Engineer: The target is a GIY-YIG nuclease family protein from Actinomycetes. Its site combines loops near the N-terminus with neighbouring helices and strands, and the binder is a nanobody, numbered sequentially along its chain.

Target sequence: MMTDPLDLTAFTGWFTFQGLASADVPKEAGVYVVVRPTDAPPEFHKDAPYRGDAPVPVAVLEDAWVPHERLVYIGMASLGSKQDGLHRRVRQFRRYGAGGSARHSGGRRIWHLADHGNLIVGWRVTADADARNAERAMIAAFRAQHGVRPFANNAD

Starting nanobody: EVQLVESGGGLVQPGGSLTLSCAASGFTVSNFLMAWYRQAPGKKRELVAGINPSGSTDYMDSVKGRFTISRDNAKNSVYLQMNSLRAEDTAVYYCAAFVVGKRIKTYWGQGTLVTVSS

Predicted starting complex, target first:
């Protein structure tokens, strides 16, 4: 049986961005997704709440937008030296949007969304060795379906 | 067939209270993020409160301390207790289910009107 990498059935969590502060995010390696609950066109703020980085120009955000697609970011976390995996990475993402200086590449674009408070985060635990390949498989499947990366996944 | 049916809306004076109900069928409410949204005339639909599968809750800042989302798994229902109501709470309130599997789907109820007016 072929497994669709964009099948989110095994994903759990499903916290709003505000709820992430109290979320019991696993201290394991894995992948995570950021999803909008709507396919309505986006509205972008010119400024973003993060520090230490220039805001992304609205024209760049508009060019990167994938119409009618609820999945806006695919990320991964390795265990890291502190063995805190997804817990560290998801918390870094939230802190960046709360005005912190700890950069998160996906947050660079996402925190411009006027509806960022409605965004929802889910995750899937993997073995540490598998997390990068799982993320790659998901991004590749998204590109095969849409011709482009998710909105907030830079070409890095 | 997934259905969400809201009830409990009405006209209430400032400072009053209402309880909104959302009866769900076609899925189990404890498996997914359930939420209340609202939309005032001329405004975009905004998240008011959410309850996730673990039972963790979240609220928009303007309703914290006044509104409470809850879930009754036996009745497959979600509720919004609204206290200390203000004129700015006037809106159509929608129950939403964020159902994630092979596809990402959001189901909406038809909405129930809450009017806060003297």
């Amino acid at each position: 049986m072929m497994t669709d990498p964009l099948d989110l059935t095994a994903f759990t969590g499903w916290f709003t961005f505000q709820g992430l502060a109290s979320a019991d995010v696993p201290k394991e390696a894995g992948v995570y997704v950021v999803v909008r609950p709507t396919d309505a066109p986006p509205e972008f703020h010119k400024d973003a709440p993060y520090r230490g980085d220039a805001p992304v120009p609205v024209a760049v955000l508009e060019d990167a937008w994938v119409p009618h697609e609820r999945l806006v970011y695919i990320g991964m976390a390795s265990l890291g030296s502190k063995q805190d995996g997804l817990h560290r990475r998801v918390r870094q993402f939230r802190r960046y949007g709360a005005g912190g200086s700890a950069r998160h590449s996906g947050g660079r674009r996402i925190w411009h969304l006027a509806d960022h408070g409605n965004l929802i985060v889910g995750w899937r635990v993997t073995a540490d060795a598998d997390a990068r390949n799982a993320e790659r498989a998901m991004i590749a499947a998204f590109r095969a379906q849409h011709g482009v990366r998710p909105f907030a996944n830079n070409a890095d | 067939e997934v259905q969400l049916v809201e009830s409990g809306g009405g006209l209430v004076q400032p400072g009053g209270s209402l309880t909104l109900s959302c009866a769900a069928s076609g899925f189990t409410v404890s498996n997914f993020l359930m939420a209340w949204y609202r939309q005032a005339p001329g405004k975009k639909r905004e998240l008011v409160a959410g309850i996730n599968p673990s039972g963790s809750t979240d609220y928009m800042d303007s309703v914290k301390g006044r509104f409470t989302i809850s879930r009754d798994n036996a009745k497959n229902s979600v509720y919004l207790q609204m206290n200390s109501l203000r004129a700015e709470d006037t809106a159509v309130y929608y129950c939403a289910a964020f159902v994630v599997g092979k596809r990402i789907k959001t189901y909406w109820g038809q909405g129930t009107l809450v009017t806060v007016s003297s």

Analyst: Every structure and outcome here is a computer prediction, with nothing measured. Mutations are always in the binder, and each trial is compared with the parent sequence, the best design up to that point.

Engineer: True or false: D58P+T106A would outperform the starting design in binding the target.

Analyst: False, it is predicted to underperform badly. Binder D58 in CDR2 hydrogen-bonds to target T16, and T106 in CDR3 to target R70 and the P37 backbone. Proline and alanine lack those polar groups, which may be why the variant has no reliable pose.

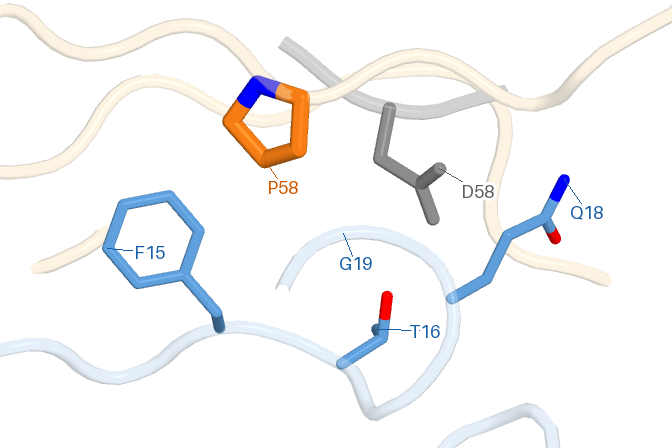
D58P near target T16, Q18 and G19, with the old side chain gray, the new one orange and target residues blue. Throughout, dashed lines are the polar contacts of just the one model drawn; the text counts only contacts that most of the models share.

Engineer: Could N52I+V100L cost the binder some of its grip?

Analyst: Yes, the modelled grip loosens sharply, leaving no convincing placement. Binder N52 hydrogen-bonds to the target's G13 backbone, which an isoleucine side chain cannot do. Binder V100 rests against target L8 and W14, where leucine may fit less well.

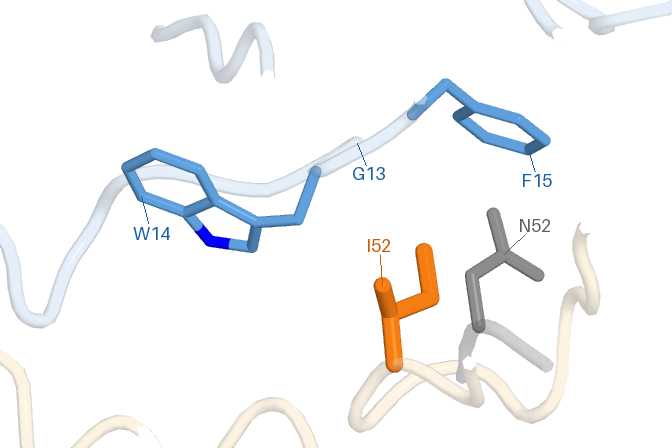
N52I beside target G13, W14 and F15.

Engineer: Rate V100W+T106E as positive, negative, or null for affinity.

Analyst: Strongly negative, by prediction, and the pose is uncertain. Tryptophan may crowd target L8 and W14. Glutamate could in principle pair with target R70, but cannot donate threonine's hydrogen bond to the P37 backbone.

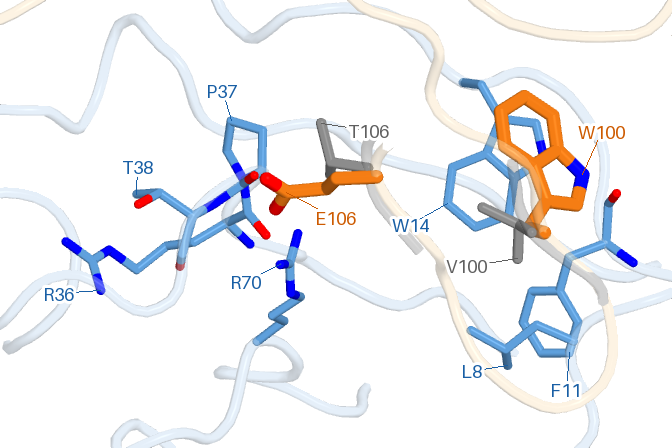
V100W+T106E laid onto the parent's pose, near target L8, W14, P37 and R70.

Engineer: Does L33Q+K102R make this binder stickier?

Analyst: Yes, it is predicted to be stickier, and it becomes the parent sequence. Q33 in CDR1 lies against target I120, as leucine does. R102 in CDR3 keeps lysine's contact with target D7 and adds a backbone hydrogen bond to it. Binder P53 also reaches target W14, while some packing elsewhere is lost. Either mutation could be responsible.

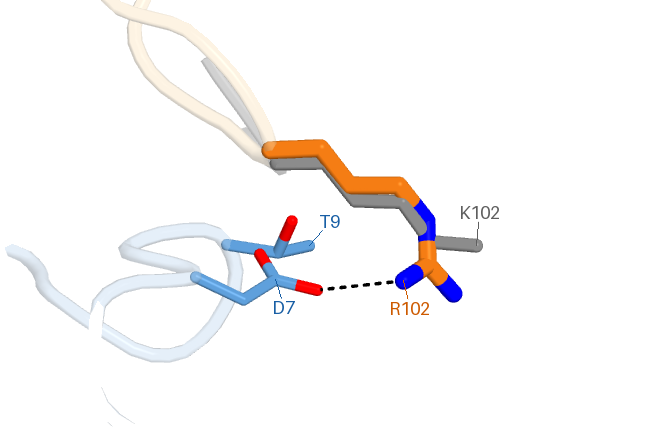
K102R beside target D7 and T9.

Engineer: True or false: G101S+I104T would bind better than this new parent sequence.

Analyst: False, it is expected to bind far worse, with no dependable pose. Binder G101 makes a backbone-to-backbone hydrogen bond with target L8, and a side chain might disturb that geometry. Binder I104 sits among target L8, V35, R70 and L71, a largely hydrophobic patch that the smaller, polar threonine probably suits poorly.

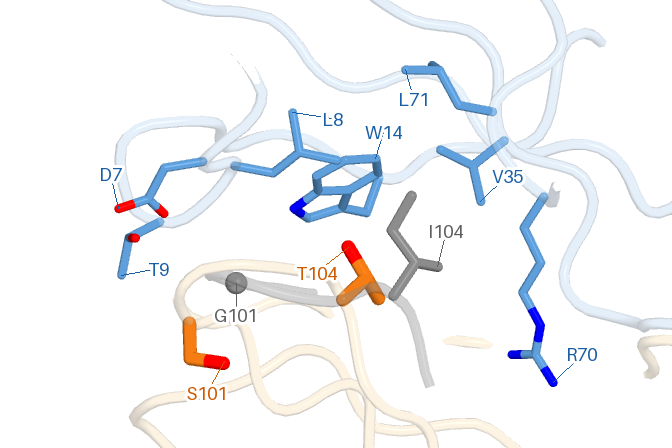
G101S+I104T with target L8, T9, V35, R70 and L71.

Engineer: Could D58N+G101Y weaken the hold on the target?

Analyst: Yes, the computed hold weakens greatly, and no clear binding mode emerges. Asparagine removes the charge from the binder's hydrogen bond to target T16, while tyrosine adds a large ring where the backbone meets target L8. Their effects cannot be separated.

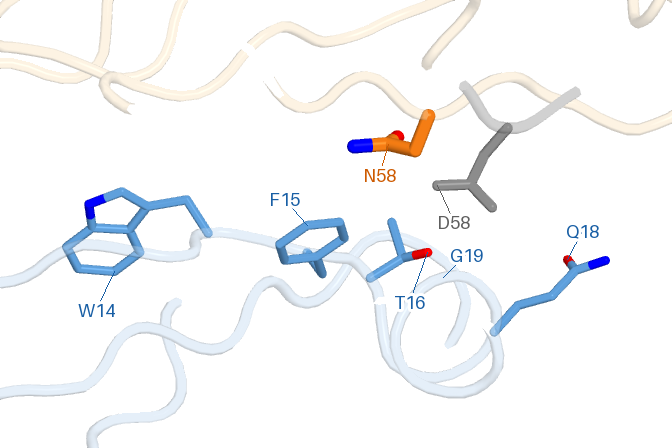
D58N near target T16, Q18 and G19.

Engineer: Is Q33L+R102H positive, negative, or null for affinity?

Analyst: Negative, most likely, in the prediction. The restored leucine still touches target I120, and histidine keeps arginine's contacts with target D7, even adding a hydrogen bond. The contacts do not explain the drop, though a mostly neutral histidine may attract that aspartate less.

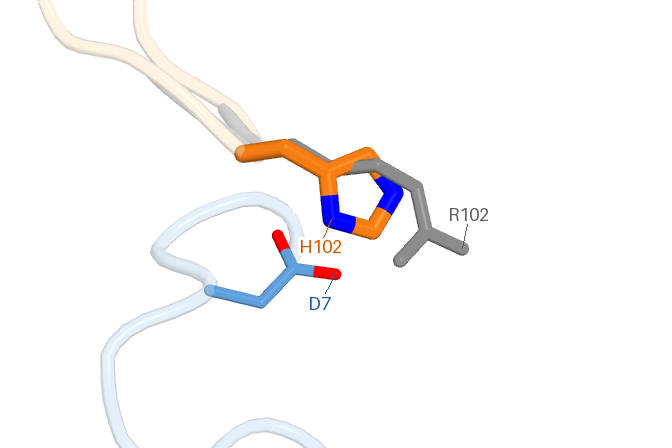
R102H beside target D7.

Engineer: Does D58G+G101A make the binder stickier?

Analyst: No, far less sticky as modelled, with no trustworthy pose. Glycine at 58 removes the side chain that bonds to target T16. Alanine at 101 may restrict the binder's backbone where it pairs with target L8.

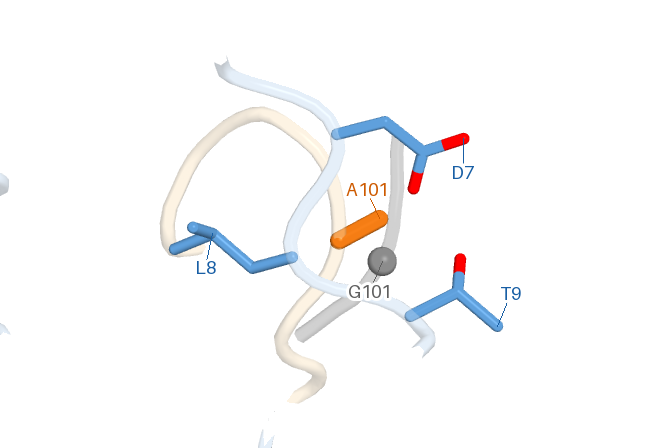
G101A laid onto the parent's pose, beside target D7, L8 and T9.

Engineer: True or false: Q33A+T106Q would outperform the parent sequence.

Analyst: False, predicted binding falls steeply and the placement is unresolved. Alanine offers target I120 less surface. Glutamine can form hydrogen bonds, but may be too long to reproduce threonine's with target P37 and R70.

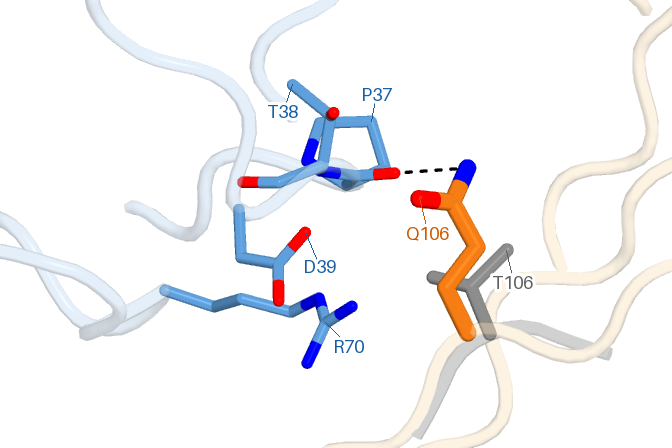
T106Q near target P37, T38, D39 and R70.

Engineer: Could D58S+R102W cost some grip?

Analyst: Yes, a great deal of the predicted grip goes, and no credible pose remains. Serine may be too short to reach target T16 as aspartate does, and tryptophan replaces a positive charge beside target D7 with a bulky neutral ring.

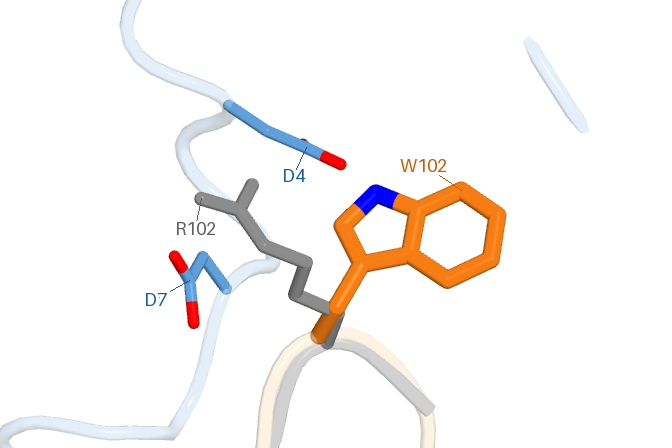
R102W near target D4 and D7.

Engineer: How would you rate G101T+I104F for affinity?

Analyst: Very negative, as computed, without a settled pose to inspect. Branched threonine may strain the binder's backbone next to target L8. Phenylalanine stays hydrophobic, but its flat ring may not fit isoleucine's place by target V35 and R70.

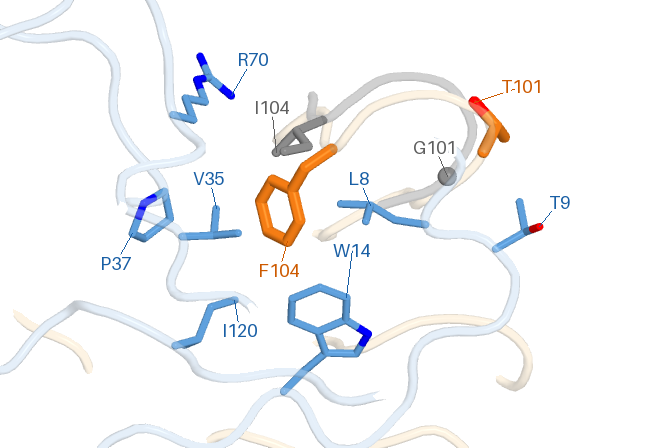
G101T+I104F with target L8, T9, V35, P37 and R70.

Engineer: Does N52D+F98A make it stickier?

Analyst: Yes, stickier by prediction, so both mutations join the parent sequence. The pose shifts. Binder residue 52 trades its hydrogen bond to the target's G13 backbone for bonds to the backbone and side chain of T16, good donors for a carboxylate. Binder A98 still touches target P37 despite losing the ring.

Elsewhere, binder F32 now meets target W14, and binder P53 and S54 settle against target F15. Binder S56 leaves F15, and D58 lets go of target T16. The gain may come from this whole rearrangement, so neither mutation gets sole credit.

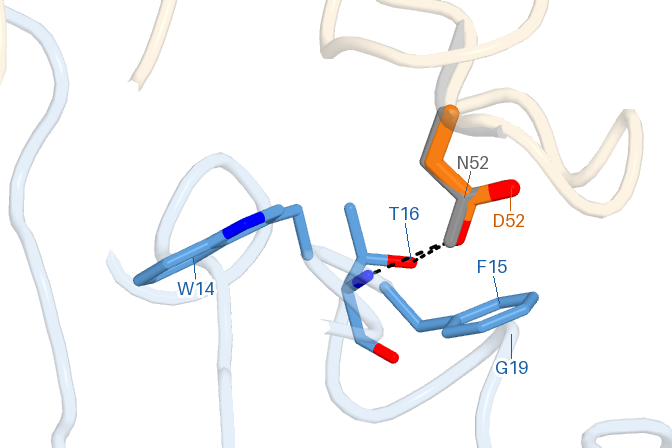
N52D with the old binder laid onto the new pose, near target W14, F15, T16 and G19.

Engineer: True or false: F32Y+S54W would improve on that binding.

Analyst: False, it is predicted to do much worse. With tyrosine, binder residue 32 loses target W14 and finds no stable partner. W54 reaches target F15 and S22, but binder D52 and P53 come off F15, and S56 loses its hydrogen bond to target Q18. The added bulk may push CDR2 away, despite new contacts elsewhere.

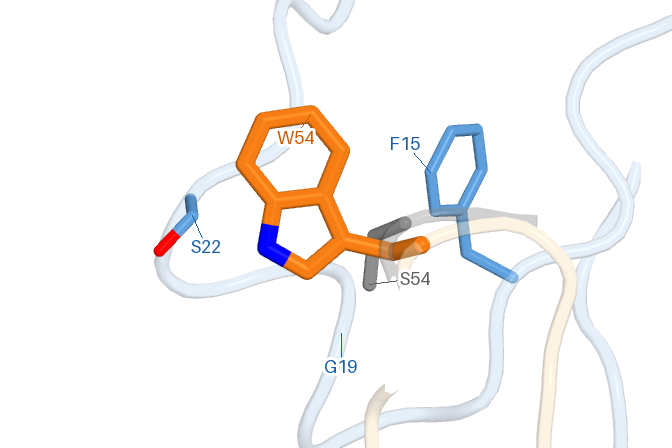
S54W beside target F15, G19 and S22.

Engineer: Could N31K+D58N loosen the grip?

Analyst: No, the modelled grip tightens, and this becomes the parent sequence. Binder residue 31 only grazes the target around W14, before and after. Binder D58 just brushes target G117 and N118, whereas N58 hydrogen-bonds to N118. Binder Q33 also gains a bond to that residue's backbone, though I104 loses target L8.

D58N appears in an earlier losing pair too, but there it accompanies G101Y, and the aspartate is still bonded to target T16. Either the partner mutation or the pose could account for the difference.

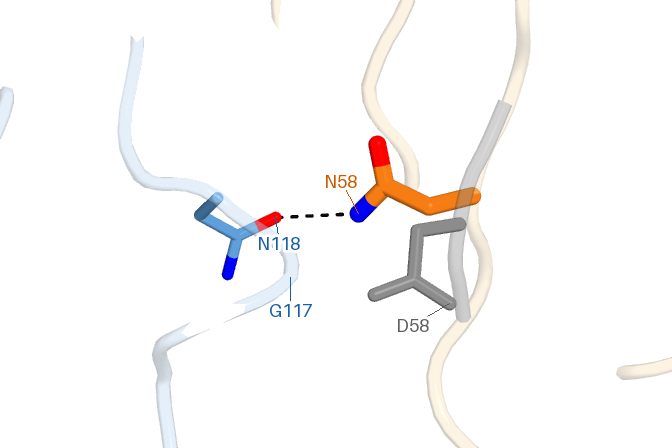
D58N beside target G117 and N118.

Engineer: Rate P53G+G101V as positive, negative, or null.

Analyst: Negative for expected affinity. Binder P53 lies against target W14 and F15, while glycine only skims F15. V101 keeps glycine's backbone hydrogen bond, which in this pose goes to target T9. That points to the lost proline ring, without clearing valine.

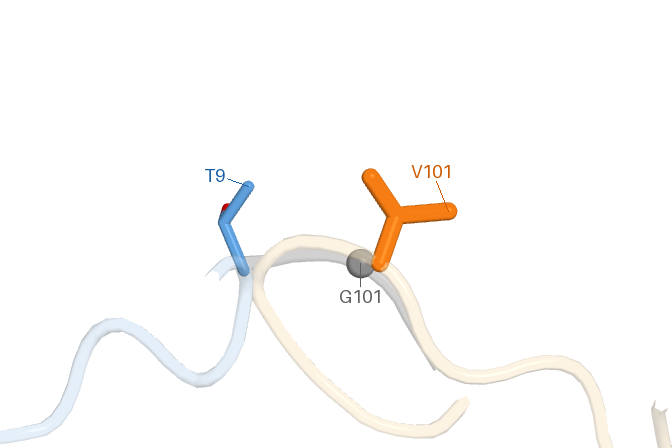
G101V beside target T9.

Engineer: Is the binder stickier with S56N+I104V?

Analyst: No, it is computed to be less sticky. N56 touches target Q18 and G19 but lacks serine's hydrogen bond to Q18, and binder T57 loses its backbone bond there too. The shorter V104 keeps target V35 and R70 but no longer reaches P37. Both losses could matter.

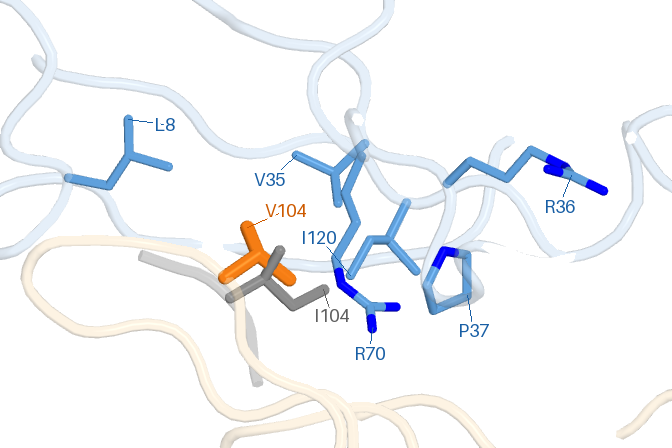
I104V among target L8, V35, P37 and R70.

Engineer: True or false: D52Q+S56L would outbind the parent sequence.

Analyst: False, it is predicted to fall far short. Q52 still touches target T16, and L56 target Q18, but the hydrogen bonds at both positions vanish. Binder F32 and P53 also lose target W14. Mere contact seems a poor substitute for short, well-placed polar groups.

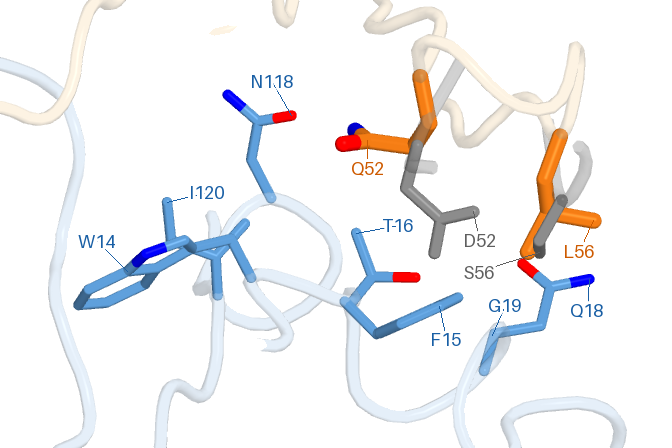
D52Q+S56L with target W14, F15, T16 and Q18.

Engineer: Could D52H+G101V cost the binder some grip?

Analyst: Yes, the predicted grip loosens greatly. H52 bonds to the target's W14 backbone in place of T16, binder F32 loses W14, and P53 loses both W14 and F15. V101 again keeps its backbone bond to target T9, so the bulkier histidine is the likelier cause, though it is not isolated.

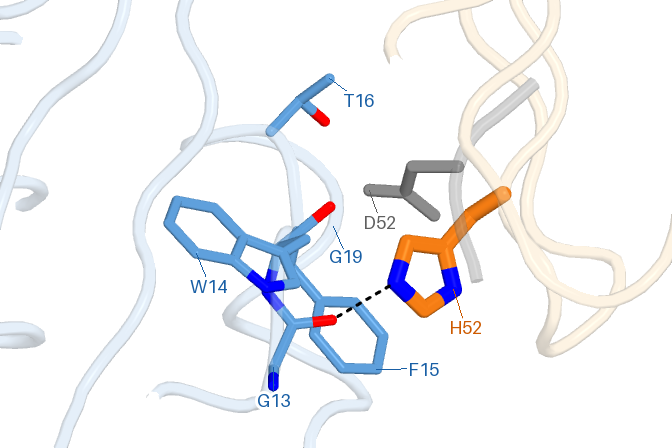
D52H near target W14, F15 and T16.

Engineer: Which design comes out best overall?

Analyst: The one carrying N31K+L33Q+N52D+D58N+F98A+K102R. It is predicted to bind far better than the start, with a confidently modelled interface.

Final sequence: EVQLVESGGGLVQPGGSLTLSCAASGFTVSKFQMAWYRQAPGKKRELVAGIDPSGSTNYMDSVKGRFTISRDNAKNSVYLQMNSLRAEDTAVYYCAAAVVGRRIKTYWGQGTLVTVSS

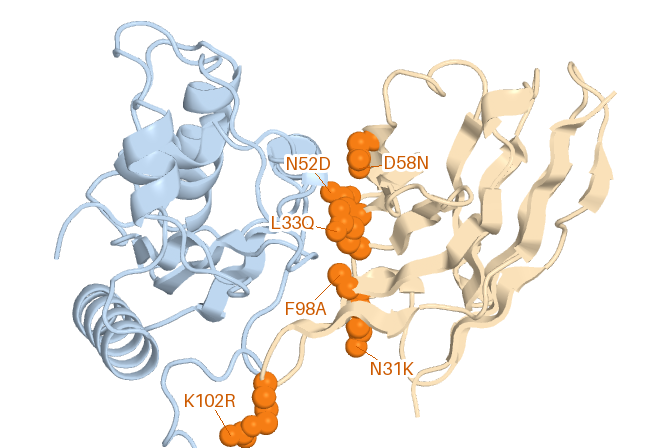
The whole final complex, with the target pale blue, the binder pale orange and side chains that differ from the start as orange spheres.

Engineer: What does this target want from a binder?

Analyst: Since the mutations come in pairs, preferences at single positions are inferences. The predictions favor covering the target's aromatic W14 and F15 with binder F32, P53, V100 and a small S54. Around them, they favor polar side chains of the right reach: aspartate at 52 for target T16, serine at 56 for target Q18, and glutamine at 33 and asparagine at 58 for target N118.

In CDR3, they favor glycine at 101, pairing with the target's T9 backbone, and positive R102 and R103, forming salt bridges with target D7 and D4 respectively. Isoleucine at 104 suits target V35, P37 and R70, and threonine at 106 hydrogen-bonds to P37 and R70. Alanine suffices at 98, at least alongside D52.

The predictions argue against adding bulk at binder positions 52, 54, 56, 100 or 101, removing the proline at 53 or the charge at 102, and replacing I104 or T106. They also suggest revisiting a mutation from a losing pair once the pose has changed.